# A minibinder for the cyclic-phosphate processing Receiver domain

## The starting design

The target was a cyclic-phosphate processing Receiver domain-containing protein, and the binder an 89-residue helical minibinder. All structures and binding outcomes here were computed, not measured.

Target sequence: MSYDMFLDDERLPPTNRPGKPERDWVIVRSYQQAVDYIEENGFPRFISFDHDLGEAKETGYDFAKWLISQDIDKMWMPEDFDFYVHSQNPIGKLNIEKAFESYFNYLEMQSEKL

Starting binder sequence: GKLSPEERAEIEREIERLREEMERAIERMPPEERAVYREVLRAAREEGSEAARRLLIEALRRGFDKRKVVWFWRNILRVEKLLAELAAS

Predicted structure:
Amino acid sequence: MSYDMFLDDERLPPTNRPGKPERDWVIVRSYQQAVDYIEENGFPRFISFDHDLGEAKETGYDFAKWLISQDIDKMWMPEDFDFYVHSQNPIGKLNIEKAFESYFNYLEMQSEKL
Amino acid sequence: GKLSPEERAEIEREIERLREEMERAIERMPPEERAVYREVLRAAREEGSEAARRLLIEALRRGFDKRKVVWFWRNILRVEKLLAELAAS
């Protein structure tokens, strides 16, 4: 069964966002909890990322990099996967967004090699 | 090498998982797109990956989403590789 993931060490997902669908979120509170959930339940169709995860070493950007590394090898990511970065950390937000943008561009470029 | 019964079962489960993921993706599509990818999967199964590849190239020419076409191609090749591993054992 598909699901949507909200990564945040303390906050709850917002509701009634303008222009966004209402989602039944699976909430994970740390990098390791997010990884463990995916290994047990499969890759979500949508993730909303925080960057700063309390006092933990790993960040939302670390999680984004892990996801991409897994998809390169295991092809877990759904064909319509999408994401949002709800973090107020502008550097973390940019890093996560650029990581996925670069990866999606790479995937699209593979179509030229068919 | 010969695959153990456990290794064979793991490969078979992975093939099933990949096929189920592709079928679920197809079910979420509009009817025109759905018909194209169902034929891609049929061709991959019955005629081989080269037949599926030709249909995917035609989908690209019709303006289908590049990321989705690549996603299907990658999954089809993965299934083919896993089937080859089962056959070689």
């Amino acid at each position: 069964m598909s699901y949507d993931m909200f990564l945040d060490d303390e906050r709850l997902p917002p509701t009634n966002r303008p222009g966004k669908p209402e989602r039944d979120w699976v909430i994970v509170r740390s990098y390791q909890q997010a990884v463990d959930y995916i290994e047990e339940n499969g890759f979500p169709r949508f993730i909303s990322f925080d960057h700063d995860l309390g006092e933990a070493k790993e960040t939302g950007y670390d999680f984004a990099k892990w996801l991409i590394s897994q998809d390169i090898d295991k092809m877990w990511m759904p064909e319509d996967f999408d994401f949002y970065v709800h973090s107020q950390n502008p550097i973390g937000k940019l890093n996560i967004e650029k990581a996925f943008e670069s990866y999606f561009n790479y995937l699209e470029m593979q179509s030229e090699k068919l | 090498g010969k695959l153990s019964p456990e290794e064979r079962a793991e490969i078979e489960r992975e093939i099933e998982r990949l096929r189920e993921e592709m079928e679920r993706a197809i079910e979420r599509m509009p009817p025109e797109e759905r018909a194209v990818y169902r034929e891609v999967l049929r061709a991959a199964r019955e005629e081989g990956s080269e037949a599926a590849r030709r249909l995917l190239i035609e989908a690209l020419r019709r303006g289908f989403d590049k990321r989705k076409v690549v996603w299907f191609w990658r999954n089809i090749l993965r299934v083919e590789k896993l089937l080859a591993e089962l056959a070689a054992s």

The binder's helix 4 lay across the target's loop from Met75 to Phe81 and its C-terminal helix, and also reached the target's Asp71. Helix 3 met the target's Ser111 and Leu114. From helix 1, the binder's Arg28 formed salt bridges with the target's Glu79 and Asp80. Each step below mutated the binder and was compared with the best design so far.

## Helices 3 and 4 at the target's C-terminal end

Step 1 was Lys66→Tyr/Arg67→Phe. Lys66 had rested against the target's Glu108 and Ser111, while Arg67 had hydrogen-bonded to the backbone of the target's Phe81 and lain against its Phe104 and Leu107. The predicted outcome was a much less stable complex. No reliable binding position emerged. Two flexible, charged side chains had become rigid rings, and either could have been responsible.

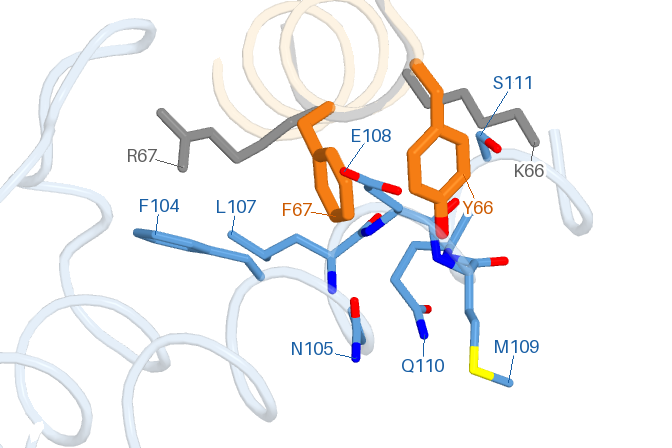
Lys66→Tyr/Arg67→Phe overlaid on the earlier pose near the target's Phe104, Leu107 and Glu108, with old side chains gray, new ones orange and target residues blue. Here and below, any dashes link polar atoms that lie close in one sampled model; some don't hold up in repeat predictions, and the text doesn't count them.

Step 2, Lys66→Ala/Val70→Ala, shortened the same lysine and a valine that had touched the target's Leu107, Gln110 and Ser111. The pair weakened predicted binding. The binder's placement became uncertain, perhaps because too little surface remained against the target's helix.

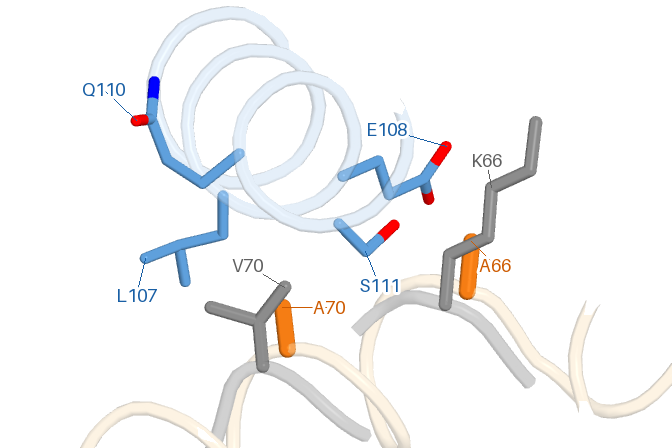
Lys66→Ala/Val70→Ala beside the target's Leu107, Glu108, Gln110 and Ser111.

Step 3 was Arg53→Asn. The arginine had lain against the target's Leu114 and hydrogen-bonded to its backbone. The swap was expected to leave a far weaker binder. The model found no dependable pose, and asparagine was probably too short to span the gap.

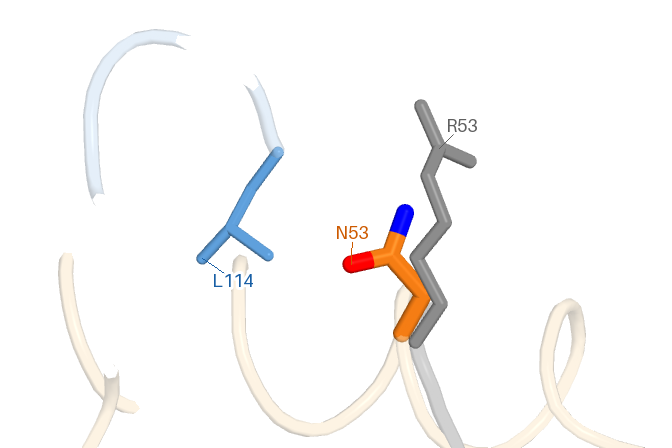
Arg53→Asn beside the target's Leu114.

Step 4, Arg67→Gln, changed only the arginine that contacted the target's Phe81, Phe104 and Leu107. Modelled binding suffered badly, and the docking was unreliable. Glutamine can still donate hydrogen bonds, so arginine's length or charge may have mattered.

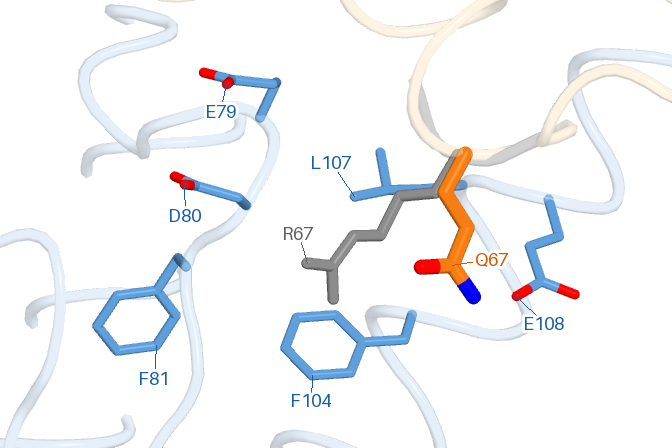
Arg67→Gln overlaid on the earlier pose near the target's Phe81, Phe104 and Leu107.

Step 5 was Lys66→Ser/Arg78→Gly, replacing residues that had touched the target's Glu108 and Ser111, and its Met75, respectively. The variant showed greatly reduced predicted binding, with no settled pose. Both mutations removed contact surface, and glycine may also have loosened helix 4.

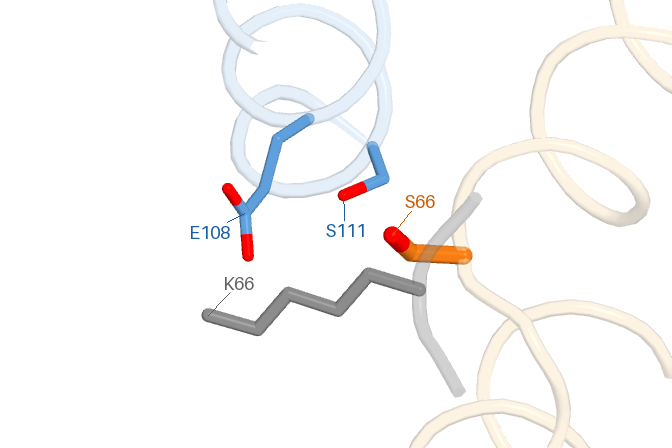
Lys66→Ser, one of the step's two mutations, beside the target's Glu108 and Ser111.

Step 6, Val70→Leu, enlarged the residue sitting against the target's Leu107, Gln110 and Ser111. The computed complex was strongly destabilized, and its arrangement was uncertain. So large a response to one extra carbon suggested a snug site.

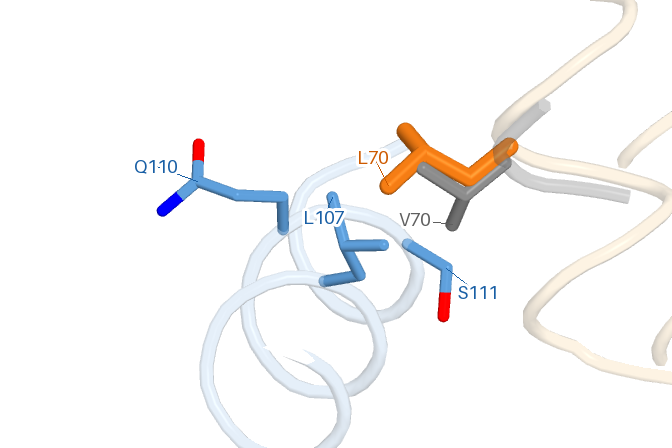
Val70→Leu beside the target's Leu107, Gln110 and Ser111.

Step 7 was Leu56→Ala, at a residue that had only grazed the target's Leu114. It weakened predicted binding and left the pose in doubt. That faint contact did not explain the result, though the leucine may have supported the binder's own fold.

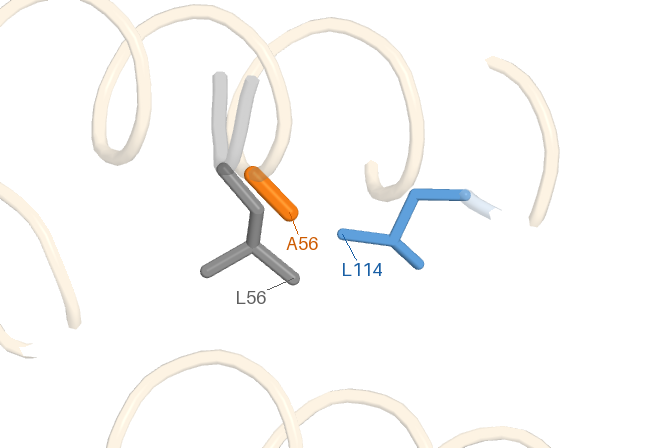
Leu56→Ala near the target's Leu114.

## Helix 4 around the target's Met75

Step 8 was Arg74→Phe. The arginine had formed a salt bridge and a backbone hydrogen bond with the target's Asp71, and had leaned on its Met75. Swapping in the ring was predicted to give a much weaker binder. No trustworthy pose remained, plausibly because phenylalanine could supply neither polar interaction.

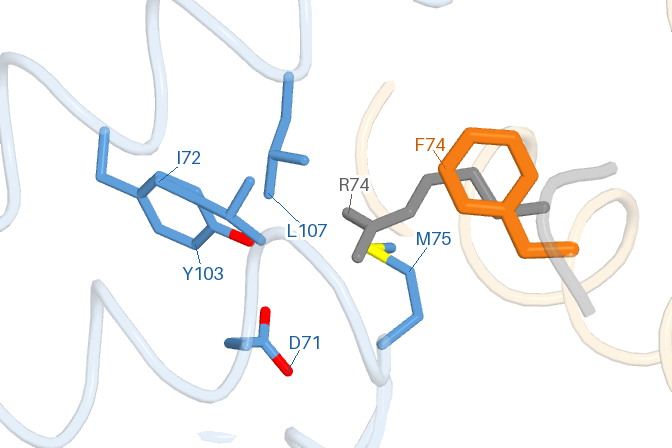
Arg74→Phe among the target's Asp71, Met75, Tyr103 and Leu107.

Step 9 was Arg78→Phe, at a residue that had touched only the target's Met75. Predicted binding improved greatly, and this became the best design so far. Phe78 lay against the target's Lys74 as well as Met75. The ring probably suited the methionine and the lysine's hydrocarbon stem, without placing a positive charge near that lysine.

Elsewhere, the binder's Arg17 gained hydrogen bonds to the backbone of the target's Lys74 and Met75, and its Glu21 paired with the target's Arg45. The binder's Arg67 lost its backbone hydrogen bond.

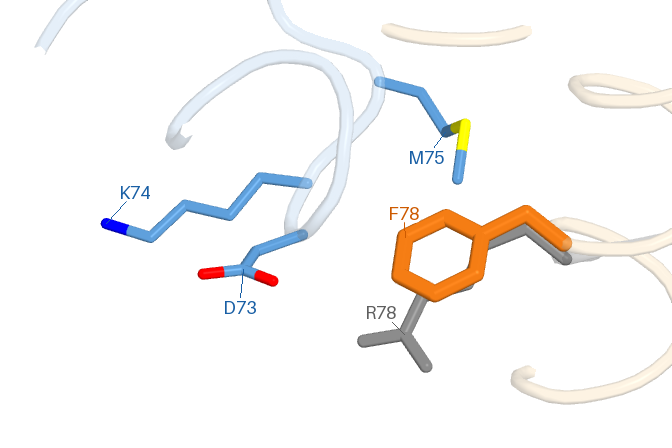
Arg78→Phe beside the target's Asp73, Lys74 and Met75.

## Across the face of helices 1, 3 and 4

Step 10, Leu60→Ala/Arg67→Ala, trimmed residues that had touched the target's Ser111 and Phe104, respectively. The variant showed sharply reduced computed binding and could not be placed reliably. Lost packing was a likely cause, though the two contributions could not be separated.

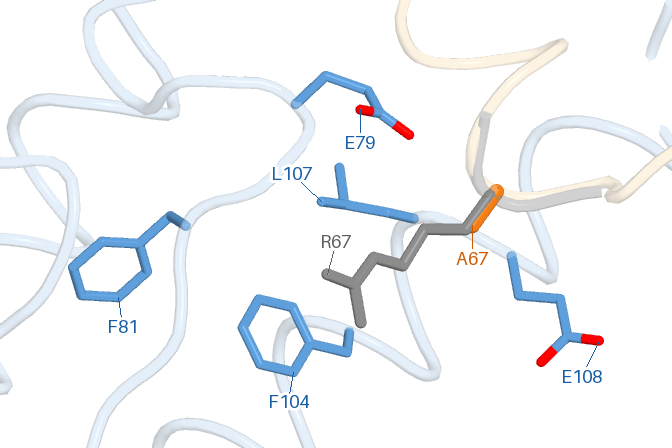
Arg67→Ala, one of the step's two mutations, near the target's Phe81, Phe104 and Leu107.

Step 11 was Arg17→Met. The arginine had hydrogen-bonded to the backbone of the target's Lys74 and Met75 and rested on its Trp76. The predicted outcome was a far less stable complex. Met17 made no lasting contact, and the salt bridge from the binder's Glu21 to the target's Arg45 disappeared, although the binder's Arg67 regained its hydrogen bond. The loop's backbone apparently called for a donor, which methionine lacks.

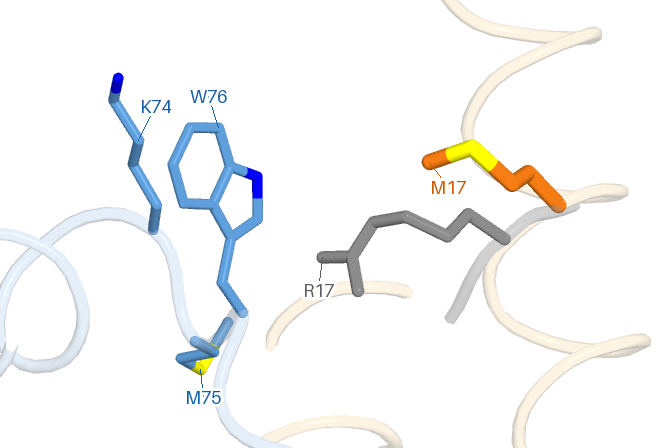
Arg17→Met near the target's Lys74, Met75 and Trp76.

Step 12, Lys68→Phe, replaced a lysine that by then formed a salt bridge with the target's Glu79. It severely weakened modelled binding, leaving no convincing pose. A nonpolar ring was presumably a poor neighbor for the carboxylate.

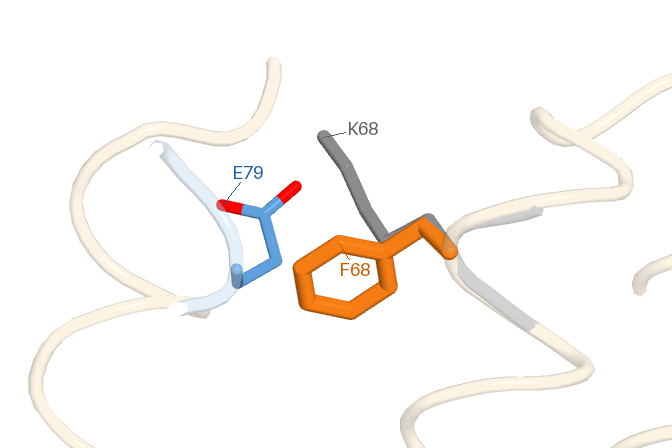
Lys68→Phe overlaid on the earlier pose beside the target's Glu79.

Step 13 was Lys66→Phe/Arg74→Asp. Lys66 still touched the target's Glu108 and Ser111. Arg74, besides holding the target's Asp71 and Met75, now touched its Leu107 and hydrogen-bonded to its Tyr103. The swap was expected to leave a much poorer binder, and the placement was uncertain. Asp74 may have repelled the target's Asp71, but Phe66 could also have contributed.

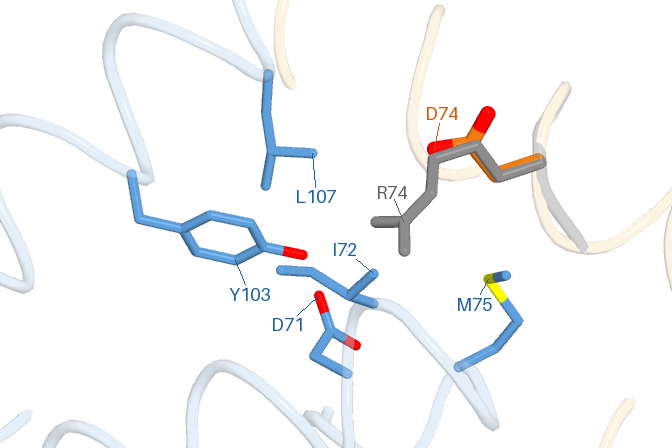
Arg74→Asp, one of the step's two mutations, overlaid on the earlier pose near the target's Asp71, Met75 and Tyr103.

## Helices 1 and 4 along the target's loops

Step 14 was Glu14→Asp/Asn75→Phe. The old residues had merely brushed the target's Lys74 and Met75, respectively. Predicted binding improved, and both mutations were carried forward. Asp14 made no consistent contact, and Phe75 only skimmed the target's Met75. The binder's Glu21 gained contact with the target's Pro78 and a hydrogen bond to its Glu79 backbone, while coming close to the like-charged Asp80. The binder's Trp71 lost a hydrogen bond to the backbone of the target's Met77. The benefit may have been indirect, and neither mutation could be credited alone.

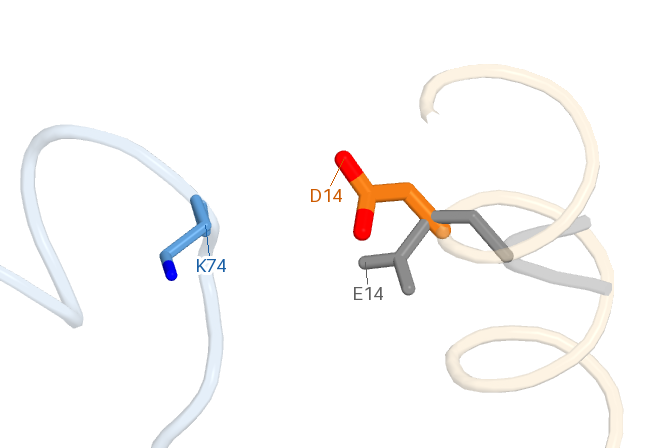
Glu14→Asp, one of the step's two mutations, near the target's Lys74.

Step 15, Arg74→His, again replaced the residue linking the target's Asp71, Met75, Tyr103 and Leu107. The variant showed greatly reduced predicted binding. His74 still touched the target's Met75 and Leu107 but made none of the polar bonds, and the binder's Glu21 lost its salt bridge and backbone hydrogen bond. Packing alone seemed insufficient here.

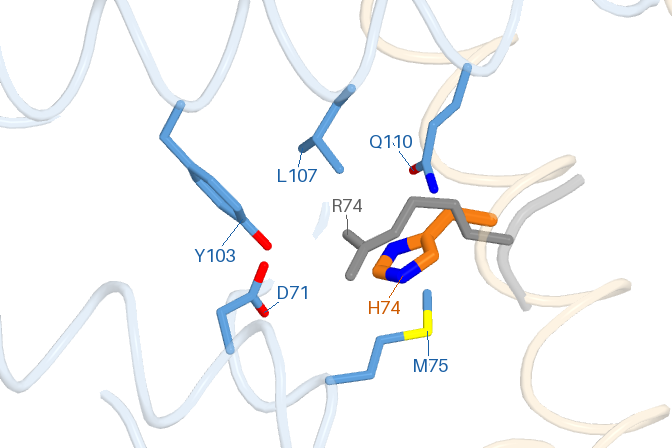
Arg74→His among the target's Asp71, Met75, Tyr103 and Leu107.

Step 16 was Arg24→Thr/Arg28→Ala. Both arginines had sat near the target's like-charged Arg45, and Arg28 had formed salt bridges with its Glu79 and Asp80. The computed complex was greatly destabilized. Thr24 just reached the target's Arg45, and Ala28 had no stable contact. Losing the salt bridges probably outweighed any relief from repulsion.

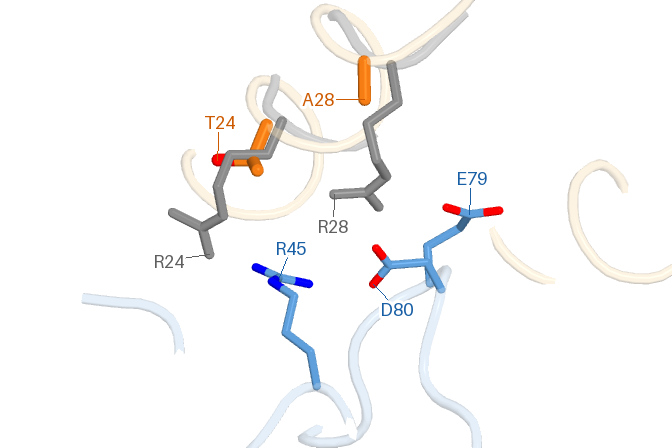
Arg24→Thr/Arg28→Ala near the target's Arg45, Glu79 and Asp80.

Step 17 was Arg17→Glu/Phe75→Tyr. Arg17 had held the target's loop from Lys74 to Trp76, while Phe75 had lightly touched its Met75. The pair weakened predicted binding by a wide margin. Tyr75 packed against the target's Met75 and hydrogen-bonded to its backbone, but Glu17 lost hold of the loop, and the binder's Leu18 and Trp71 lost contact with that methionine. As in step 11, the missing donor at position 17 was a likely cause, so tyrosine's own effect remained unknown.

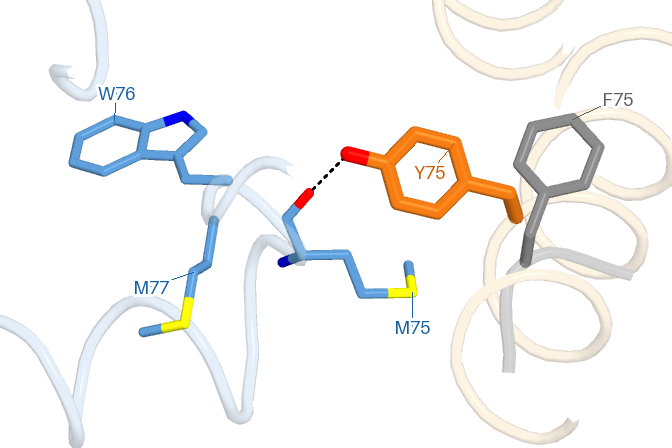
Phe75→Tyr, one of the step's two mutations, beside the target's Met75, Trp76 and Met77.

Step 18, Arg74→Ile, put a branched hydrocarbon in place of the arginine bonded to the target's Asp71 and Tyr103. Swapping it in was predicted to leave a far weaker binder. No credible pose emerged. Like the other replacements here, isoleucine lacked the long, positively charged side chain that the target's Asp71 seemed to require.

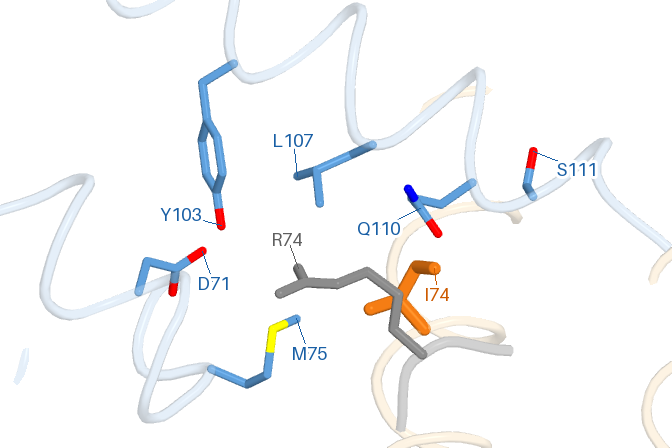
Arg74→Ile among the target's Asp71, Met75, Tyr103 and Leu107.

## The resulting design

The best design overall came from step 14 and carried Glu14→Asp/Asn75→Phe/Arg78→Phe. Its interface was modelled with confidence, and its predicted binding was far better than that of the starting design.

Final binder sequence: GKLSPEERAEIERDIERLREEMERAIERMPPEERAVYREVLRAAREEGSEAARRLLIEALRRGFDKRKVVWFWRFILFVEKLLAELAAS

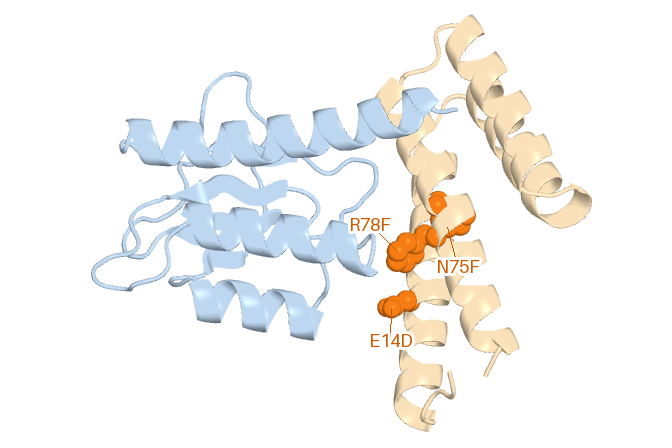
The final complex, with the target pale blue, the binder pale orange and side chains that differ from the start shown as orange spheres.

## What this target wants

The predictions favored nonpolar packing around the target's Met75, supplied by the binder's Phe78, Leu18 and Trp71. The aromatic ring at position 78 was the one improvement traced to a single mutation. Asp14 and Phe75 were supported only as a pair.

Around that patch, the predictions favored long, positively charged side chains on the binder: Arg74 for the target's Asp71 and Tyr103, Arg17 for the backbone of its Lys74 and Met75, and Lys68 and probably Arg28 for its acidic Glu79–Asp80 stretch. The binder's Glu21 complemented the target's Arg45. At the target's C-terminal end, the models preferred Arg67 against Phe104, a compact Val70 against Leu107, and Arg53 reaching Leu114.

The predictions argued against shortening or neutralizing these basic residues, enlarging Val70, or trimming Leu56. Lys66 was never changed alone, so its role stayed open. Aromatic rings were disfavored where they displaced a salt bridge, as at binder positions 68 and 74, and favored at position 78, where the charged residue had only been packing.